Reading a nanobody's interface with ArdR

A tyrosine on a helix of ArdR, a protein from Gammaproteobacteria, meets all three binding loops of the nanobody studied here. All structures and binding effects that follow are computational predictions, and none has been measured.

The target sequence is: MKTRQLFKAARKFRKDYCLQGGVVLIYNGQIYGWKDKVRSPCSEKPGAVAIDERGNRWIAAGGDPYNGAEKWEPISRGAEQHDQ

The starting nanobody is: QVQLVESGGGSAQPGGSLRLSCAVSGSISILLEMGWFRQAPGKQRELVARIKPRGGTINYADSVKGRFTISRDNGWNTVYLQSNSLKPEDSAVYYCNVLLFNPSEREVRLYWGQGTQVTVSS

The two are predicted to dock like this:
Amino acid sequence: MKTRQLFKAARKFRKDYCLQGGVVLIYNGQIYGWKDKVRSPCSEKPGAVAIDERGNRWIAAGGDPYNGAEKWEPISRGAEQHDQ
Amino acid sequence: QVQLVESGGGSAQPGGSLRLSCAVSGSISILLEMGWFRQAPGKQRELVARIKPRGGTINYADSVKGRFTISRDNGWNTVYLQSNSLKPEDSAVYYCNVLLFNPSEREVRLYWGQGTQVTVSS
């Protein structure tokens, strides 16, 4: 449920601001930005999530909130959490 | 570097008015949205008003419609909240925010001010 709501919110955000491609950035369940692609993990806090138009997701991992994250890790796509 | 500075908070009597201002500086980015939120003790932060330069769309929370007016200067460097017919329930810390597109960095980001206190006595 929460994941599906986030996908809907990201789609609306893109439409509202005419943002095509790239990834919508989410932290603590709230959209805070968009980037043209998944990059520059040190610009994001650990735990931030990036979502692209196809529903692929990455989580910013490692590091700390002051220095930012160390990497973007893909989040598994299987029969994920929209039923859970 | 983007800086947002709120001002105009303070004390008011019920039925009074305050004009909040938020000056945005240090940005060469394209403005997508400006807004005002508020947070009272023990409550979650809530939208008060927002305005988009493209299309001129304005949205208000139901609790402030007809009493509060969001506006901006011609250059979109300052956003205002004219807060009329104030009630004790309007007491909160008021925050401005902006959503900016930076074409050279190819990114969009939401920025927040530090807040200004509004207190309406009973």

Residues are numbered sequentially along each chain, without an antibody numbering scheme. The tyrosine is the target's Y17, touched by binder L32 and E33 in CDR1, K52 in CDR2 and L99 in CDR3. Further along CDR3, the binder's backbone pairs with the target's at Y32, W34 and D36. Every mutation is in the binder, and each variant is compared with the baseline, the best design so far.

Problem: Would the binder be predicted to bind better or worse after L110F in CDR3?

Solution: Better. The leucine lies against target Y32 and shares a backbone hydrogen bond with it. Phenylalanine keeps both contacts and also reaches target F13, so its larger ring probably fills this aromatic patch more completely. This variant becomes the baseline.

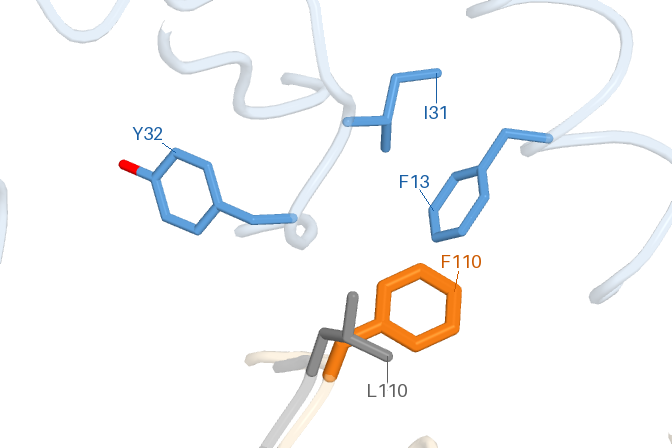
L110F beside target F13, I31 and Y32, with the old side chain gray, the new one orange and target residues blue. The close-ups each come from a single predicted structure, whose polar contacts are dashed; the text goes by what most predictions agree on, which may be fewer bonds.

Problem: What is your best estimate of how K52V in CDR2, with L99M, R106N and E107V in CDR3, affects binding?

Solution: It weakens binding greatly, by this estimate. Binder K52 touches target Y17 and hydrogen-bonds to the backbone of target D16, while the short valine does neither. Binder N106 trades a salt bridge with target D36 for a hydrogen bond, and M99 and V107 keep their predecessors' packing partners. The lost CDR2 contacts may matter, but no mutation is isolated. The baseline stays.

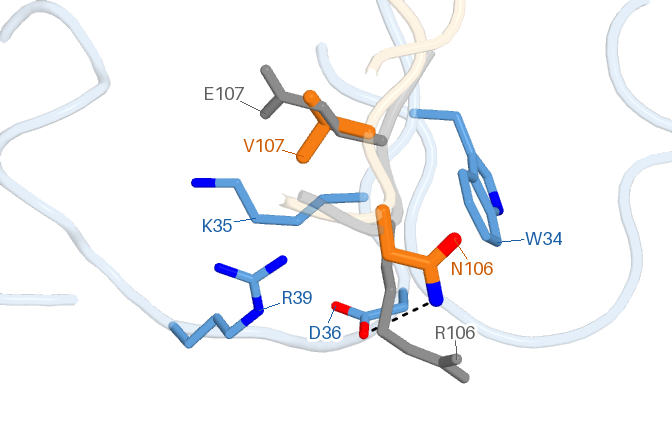
R106N and E107V near target W34, K35, D36 and R39.

Problem: Is the combination of K52T and R54P in CDR2 with L99I and F110Y in CDR3 positive, negative or null for predicted affinity?

Solution: Strongly negative, most likely. Threonine at 52 also loses target D16 and Y17, and the differently branched isoleucine at 99 keeps target Y17 but misses F13. Binder Y110 preserves the phenylalanine's contacts, and position 54 has no lasting contact either way. A looser hold on the target's helix is a plausible cause, and the variant is dropped.

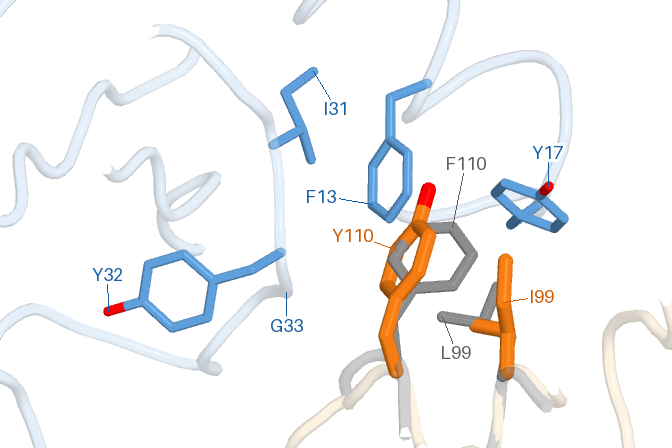
F110Y and L99I with target F13, Y17, I31 and Y32.

Problem: Is L99Y alone harmful or helpful to the modelled complex?

Solution: Very harmful. Tyrosine touches target F13 and Y17 just as leucine does, but binder F110 loses target F13 and binder K52 loses its bond to target D16. The ring seems too bulky here, disturbing its neighbours. The baseline keeps L99.

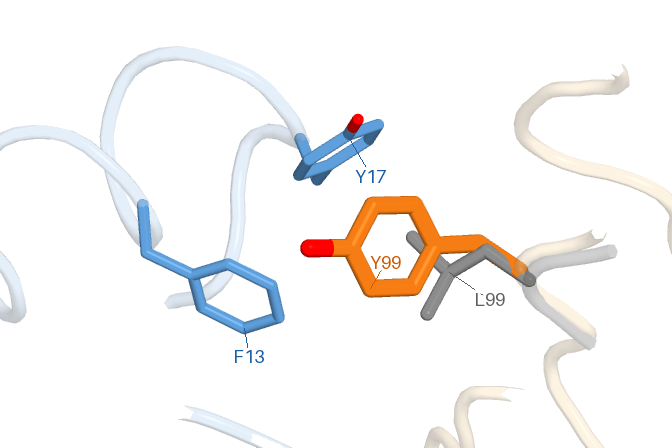
L99Y beside target F13 and Y17.

Problem: Does R106Y, in CDR3, raise predicted binding?

Solution: It doesn't; binding is about flat. Tyrosine gives up the salt bridge with target D36 but still rests against that residue and keeps the backbone hydrogen bond. The charge pair appears dispensable, as those exposed to water often are. With no gain, the baseline is unchanged.

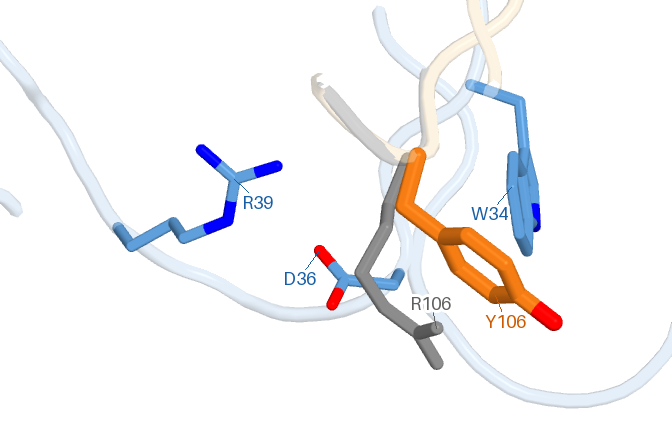
R106Y near target W34, D36 and R39.

Problem: Should the binder bind better or worse after L32M in CDR1 and E105D, R106N and F110I in CDR3?

Solution: Neither; predicted binding is similar. Binder M32 makes fuller contact with target Y17, while D105 and N106 keep the backbone bonds to target R39 and D36. Isoleucine at 110 holds target F13 and Y32 and adds I31, suggesting that a ring is not the only way to fill that patch. None of these is carried forward.

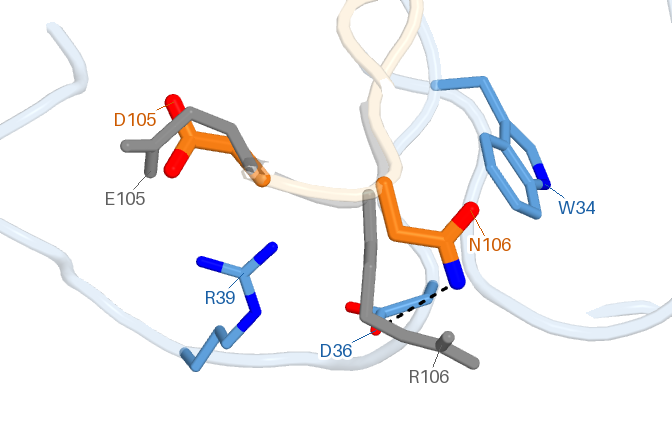
R106N and E105D with target W34, D36 and R39.

Problem: Would you estimate that L32W in CDR1, with V108Y, R109Q and F110I in CDR3, strengthens, weakens or preserves binding?

Solution: It weakens binding sharply, by this estimate. The binder shifts on the target. Its W32 finds no stable partner, Q109 lacks the arginine's salt bridge with target E44, and K52 and L99 lose target Y17 and F13, respectively. Binder Y108 reaches target L19 and new salt bridges form, evidently without compensating. The added bulk may force the shift, and the baseline stands.

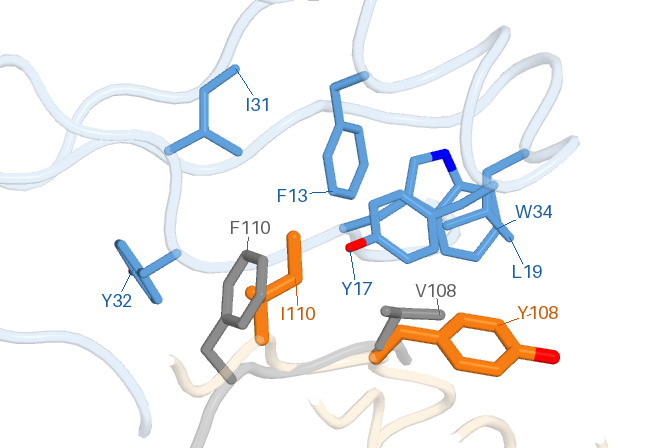
V108Y and F110I among target F13, Y17, L19, Y32 and W34.

Problem: How would you rate L32I in CDR1, R54V in CDR2, and R106H and E107S in CDR3 for predicted affinity?

Solution: Null, most likely. Binder I32 settles against target Y17, H106 hydrogen-bonds to target D36 in place of the salt bridge, and S107 still touches target K35. Position 54 remains out of contact. Binder L99 loses target F13, so that loss need not be costly in every setting. The baseline is retained.

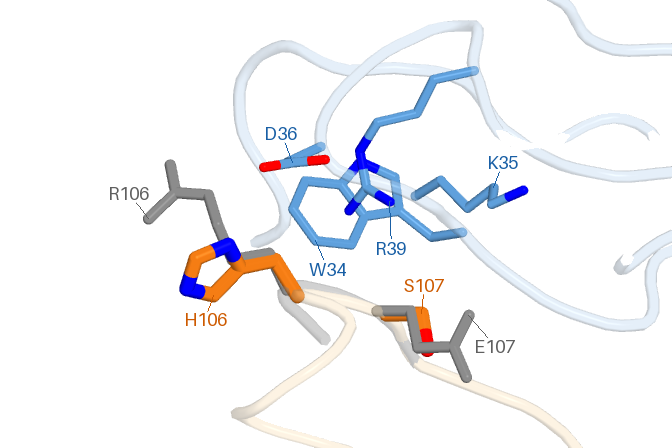
R106H and E107S near target W34, K35, D36 and R39.

Problem: Do R50L and R54F in CDR2, with R106N and V108I in CDR3, harm or help the predicted complex?

Solution: They harm it. Binder R50 hydrogen-bonds to target Y17, which a leucine side chain cannot do. Binder K52 also lets go of target D16 and Y17, and L99 of target F13. Although binder I108 gains target L19, the weakened hold on the helix probably outweighs it. The variant is set aside.

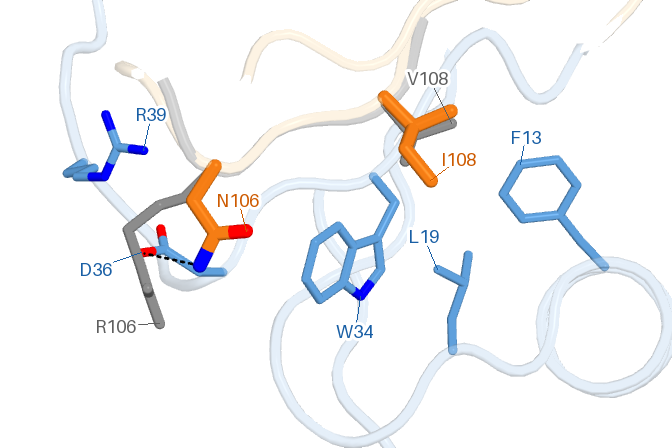
V108I and R106N with target L19, W34 and D36.

Problem: Is binding expected to rise with R54N in CDR2 and L99I, E105D and R106Y in CDR3?

Solution: It isn't; it falls. Isoleucine at 99 again touches target Y17 without reaching F13. R106Y is neutral alone, E105D keeps the backbone bond to target R39, and position 54 makes no lasting contact. That leaves L99I the likeliest cause, though unproven. The baseline stays.

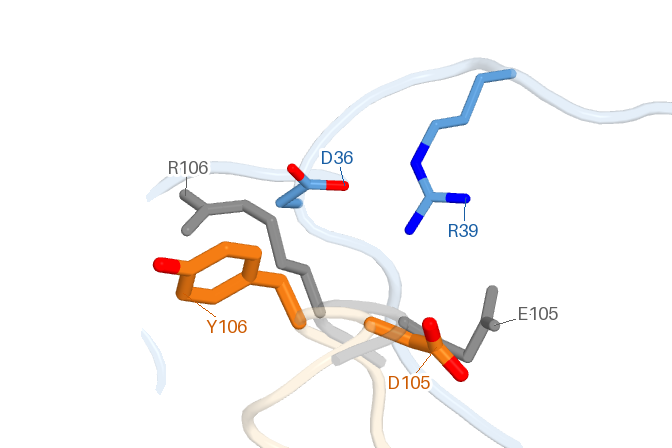
R106Y and E105D beside target D36 and R39.

Problem: Would predicted binding be better or worse after L99F, E105S, R106W and R109K, all in CDR3?

Solution: Much worse, apparently. Binder S105 and W106 keep their backbone bonds, and K109 keeps the salt bridge with target E44 while adding target Y32 and S43. Binder F99 still touches target F13 and Y17, but binder E33 and K52 lose their packing against Y17. As with L99Y, a ring at 99 may crowd the neighbours. Nothing is kept.

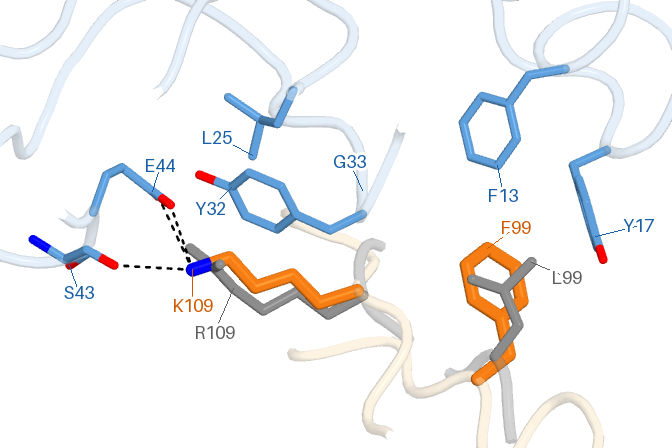
R109K and L99F with target F13, Y17, Y32, S43 and E44.

Problem: What is your estimate for binding after L32V and E33T in CDR1 and R109M and F110V in CDR3?

Solution: It weakens greatly, by this estimate. Binder V32 loses even a slight touch on target Y17, T33 loses the glutamate's hydrogen bond to it, and K52 no longer rests against it. Binder M109 lies against target Y32 but has no polar group for target E44. The smaller V110 still reaches target F13 and Y32. Several losses may add up, and the baseline holds.

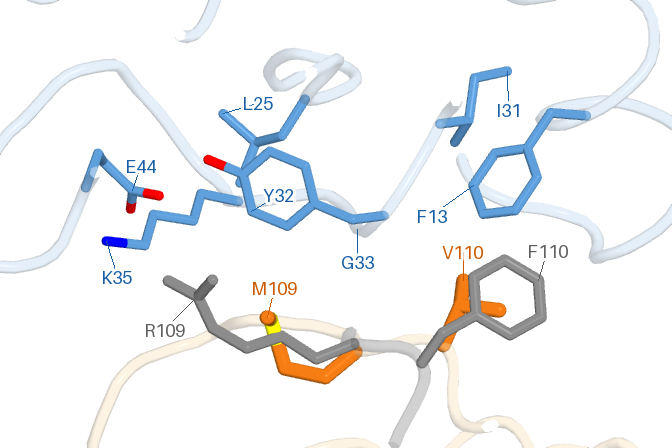
F110V and R109M near target F13, Y32 and E44.

Problem: Are E33M in CDR1, K52I and G55N in CDR2, and R109Y in CDR3 together positive, negative or null for predicted affinity?

Solution: Positive, most likely. Binder R109 pairs with target E44 but sits near the like charge of target K35. Tyrosine removes that repulsion, lies against target L25, Y32 and E44, and hydrogen-bonds to E44. Binder M33 and I52 give up hydrogen bonds yet keep hydrophobic contact with target Y17, while N55 has no stable partner. Binder R50 gains a salt bridge with target D16, and R54 reaches target C18. Credit cannot be divided, and all four mutations enter the new baseline.

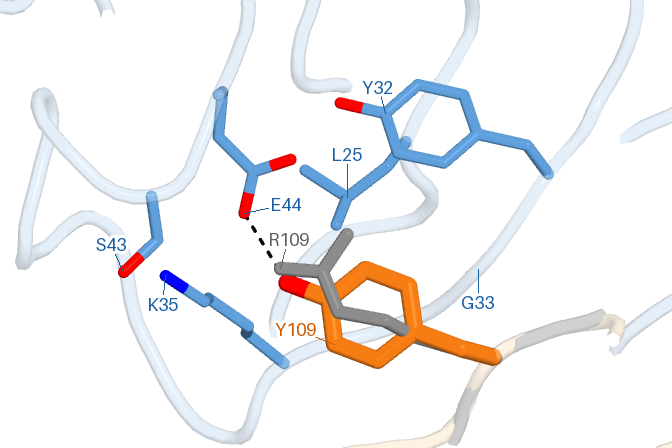
R109Y among target L25, Y32, K35 and E44.

Problem: Is R50A in CDR2, with F101Y, R106T and F110L in CDR3, harmful or helpful to the modelled complex?

Solution: Harmful. Alanine removes the arginine's salt bridge with target D16 and its hydrogen bond to target Y17. Leucine at 110 loses target F13 and I31, reversing a mutation that helps on its own. Binder Y101 only grazes target W34, as the phenylalanine does, and T106 keeps its backbone bond. Positions 50 and 110 are the likely causes, and the baseline stays.

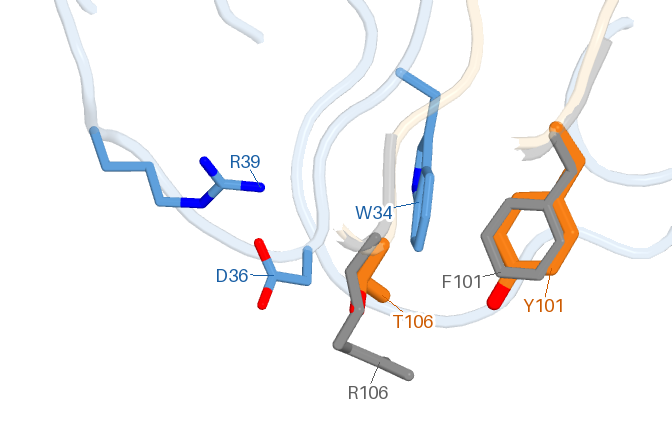
R106T and F101Y near target W34, D36 and R39.

Problem: Do L32Q and M33W in CDR1, with L99Y and E107Q in CDR3, raise predicted binding?

Solution: They don't; they lower it greatly. The binder cannot be placed reliably on the target, so its new contacts are unknown. The original L32, M33 and L99 all touch target Y17, and L99Y alone is very harmful on an earlier baseline, so crowding there is a reasonable guess. The variant is discarded.

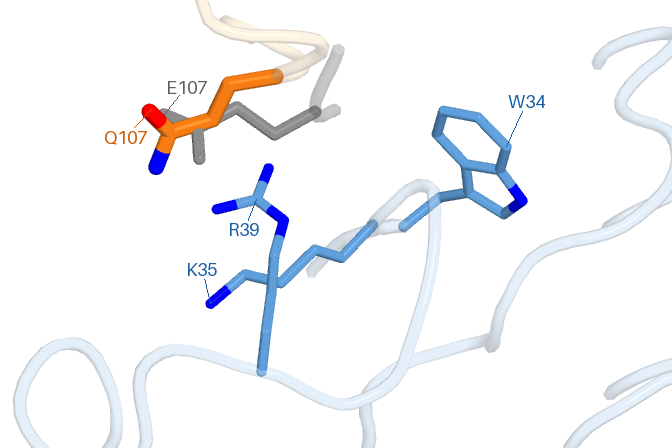
E107Q with target W34, K35 and R39.

Problem: Would the binder be expected to bind better or worse after L99D alone?

Solution: Much worse, apparently. Aspartate hydrogen-bonds to target Y17 but loses target F13, and binder R50 loses its own bond to Y17. Placing a charge among aromatic rings probably costs more in lost hydration than the new bond repays. The baseline keeps its leucine.

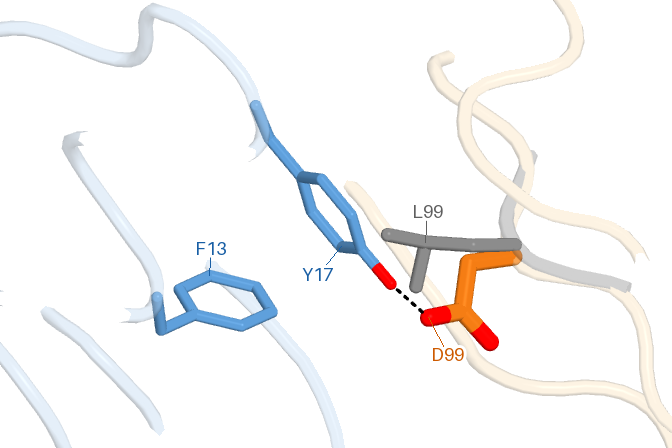
L99D beside target F13 and Y17.

Problem: By your estimate, do S29D and L31R in CDR1, with F101Y and V108A in CDR3, strengthen, weaken or preserve binding?

Solution: They strengthen it, by this estimate. Alanine at 108 gives up the valine's packing against target L19 and W34 but keeps the backbone bond to W34. Binder Y101 now lies against both of those residues. It only grazes W34 when valine is present, so the smaller alanine may make room for the ring. Binder L32 also gains target L19, and E107 forms a salt bridge with target K35. Binder D29 and R31 make no lasting contact, so their role is unclear. All four pass into the new baseline.

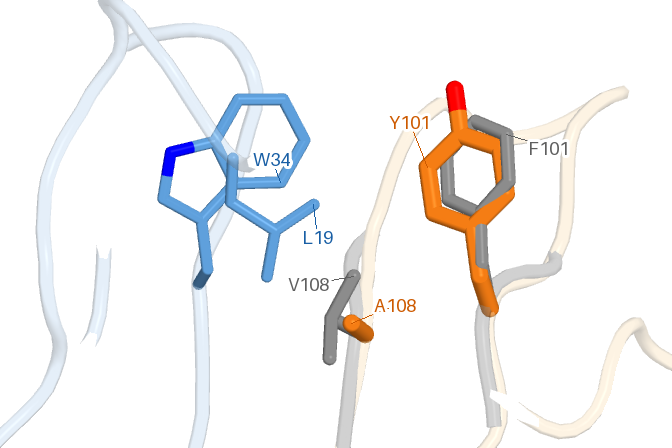
V108A and F101Y beside target L19 and W34.

Problem: How would you rate P53A, R54I and T57K in CDR2, with E105R in CDR3, for predicted affinity?

Solution: Null, most likely. Positions 53 and 57 stay clear of the target, and binder I54 touches target C18 as the arginine does. Binder R105 brings a like charge near target R39 but keeps its backbone bond there, which may be why the charge reversal is tolerated. The baseline is unchanged.

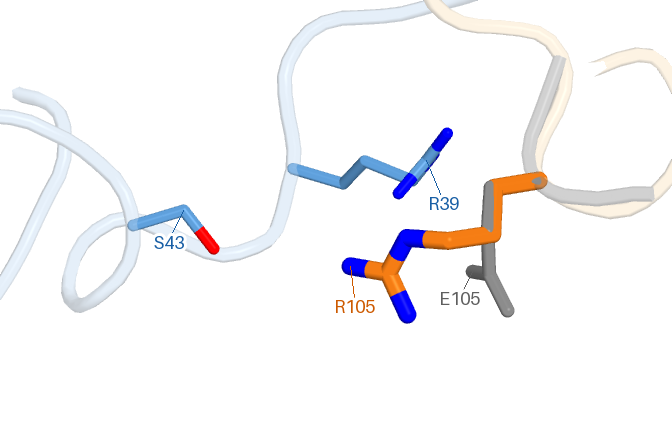
E105R near target R39 and S43.

The best design overall carries S29D, L31R, E33M, K52I, G55N, F101Y, V108A, R109Y and L110F. Its interface is modelled with confidence, and it is predicted to bind far better than the start.

Its sequence is: QVQLVESGGGSAQPGGSLRLSCAVSGSIDIRLMMGWFRQAPGKQRELVARIIPRNGTINYADSVKGRFTISRDNGWNTVYLQSNSLKPEDSAVYYCNVLLYNPSEREAYFYWGQGTQVTVSS

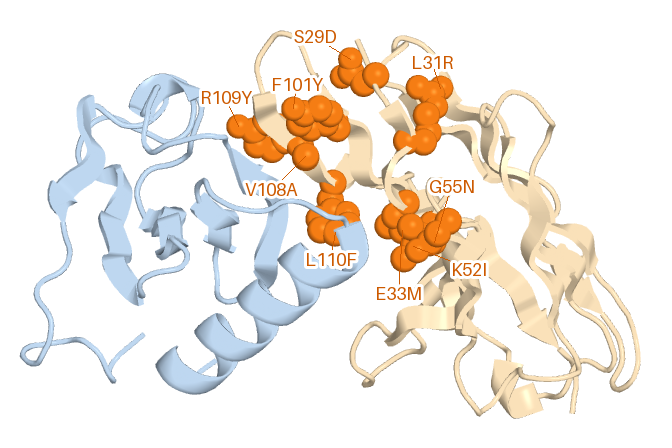
The final complex, with the target pale blue, the binder pale orange and side chains that differ from the start as orange spheres.

The predictions favor a close, largely hydrophobic fit around the target's F13 and Y17. That means leucine at binder position 99, phenylalanine at 110, and aliphatic side chains at 32, 33 and 52 that reach Y17, with R50 making polar bonds to target D16 and Y17. Along the target's strand, they favor intact backbone pairing from binder 106, 108 and 110, tyrosine at 109 against target L25, Y32 and E44, and a small residue at 108 together with Y101 against target L19 and W34. Binder side chains at 54, 105, 106 and 107 appear more forgiving.

The clearest thing to avoid is replacing binder L99, especially with a ring or a charge. Designs that remove R50, put valine or threonine at 52, or place tryptophan at 32 or 33 are also predicted to bind worse, although those mutations are seen only in combination with others.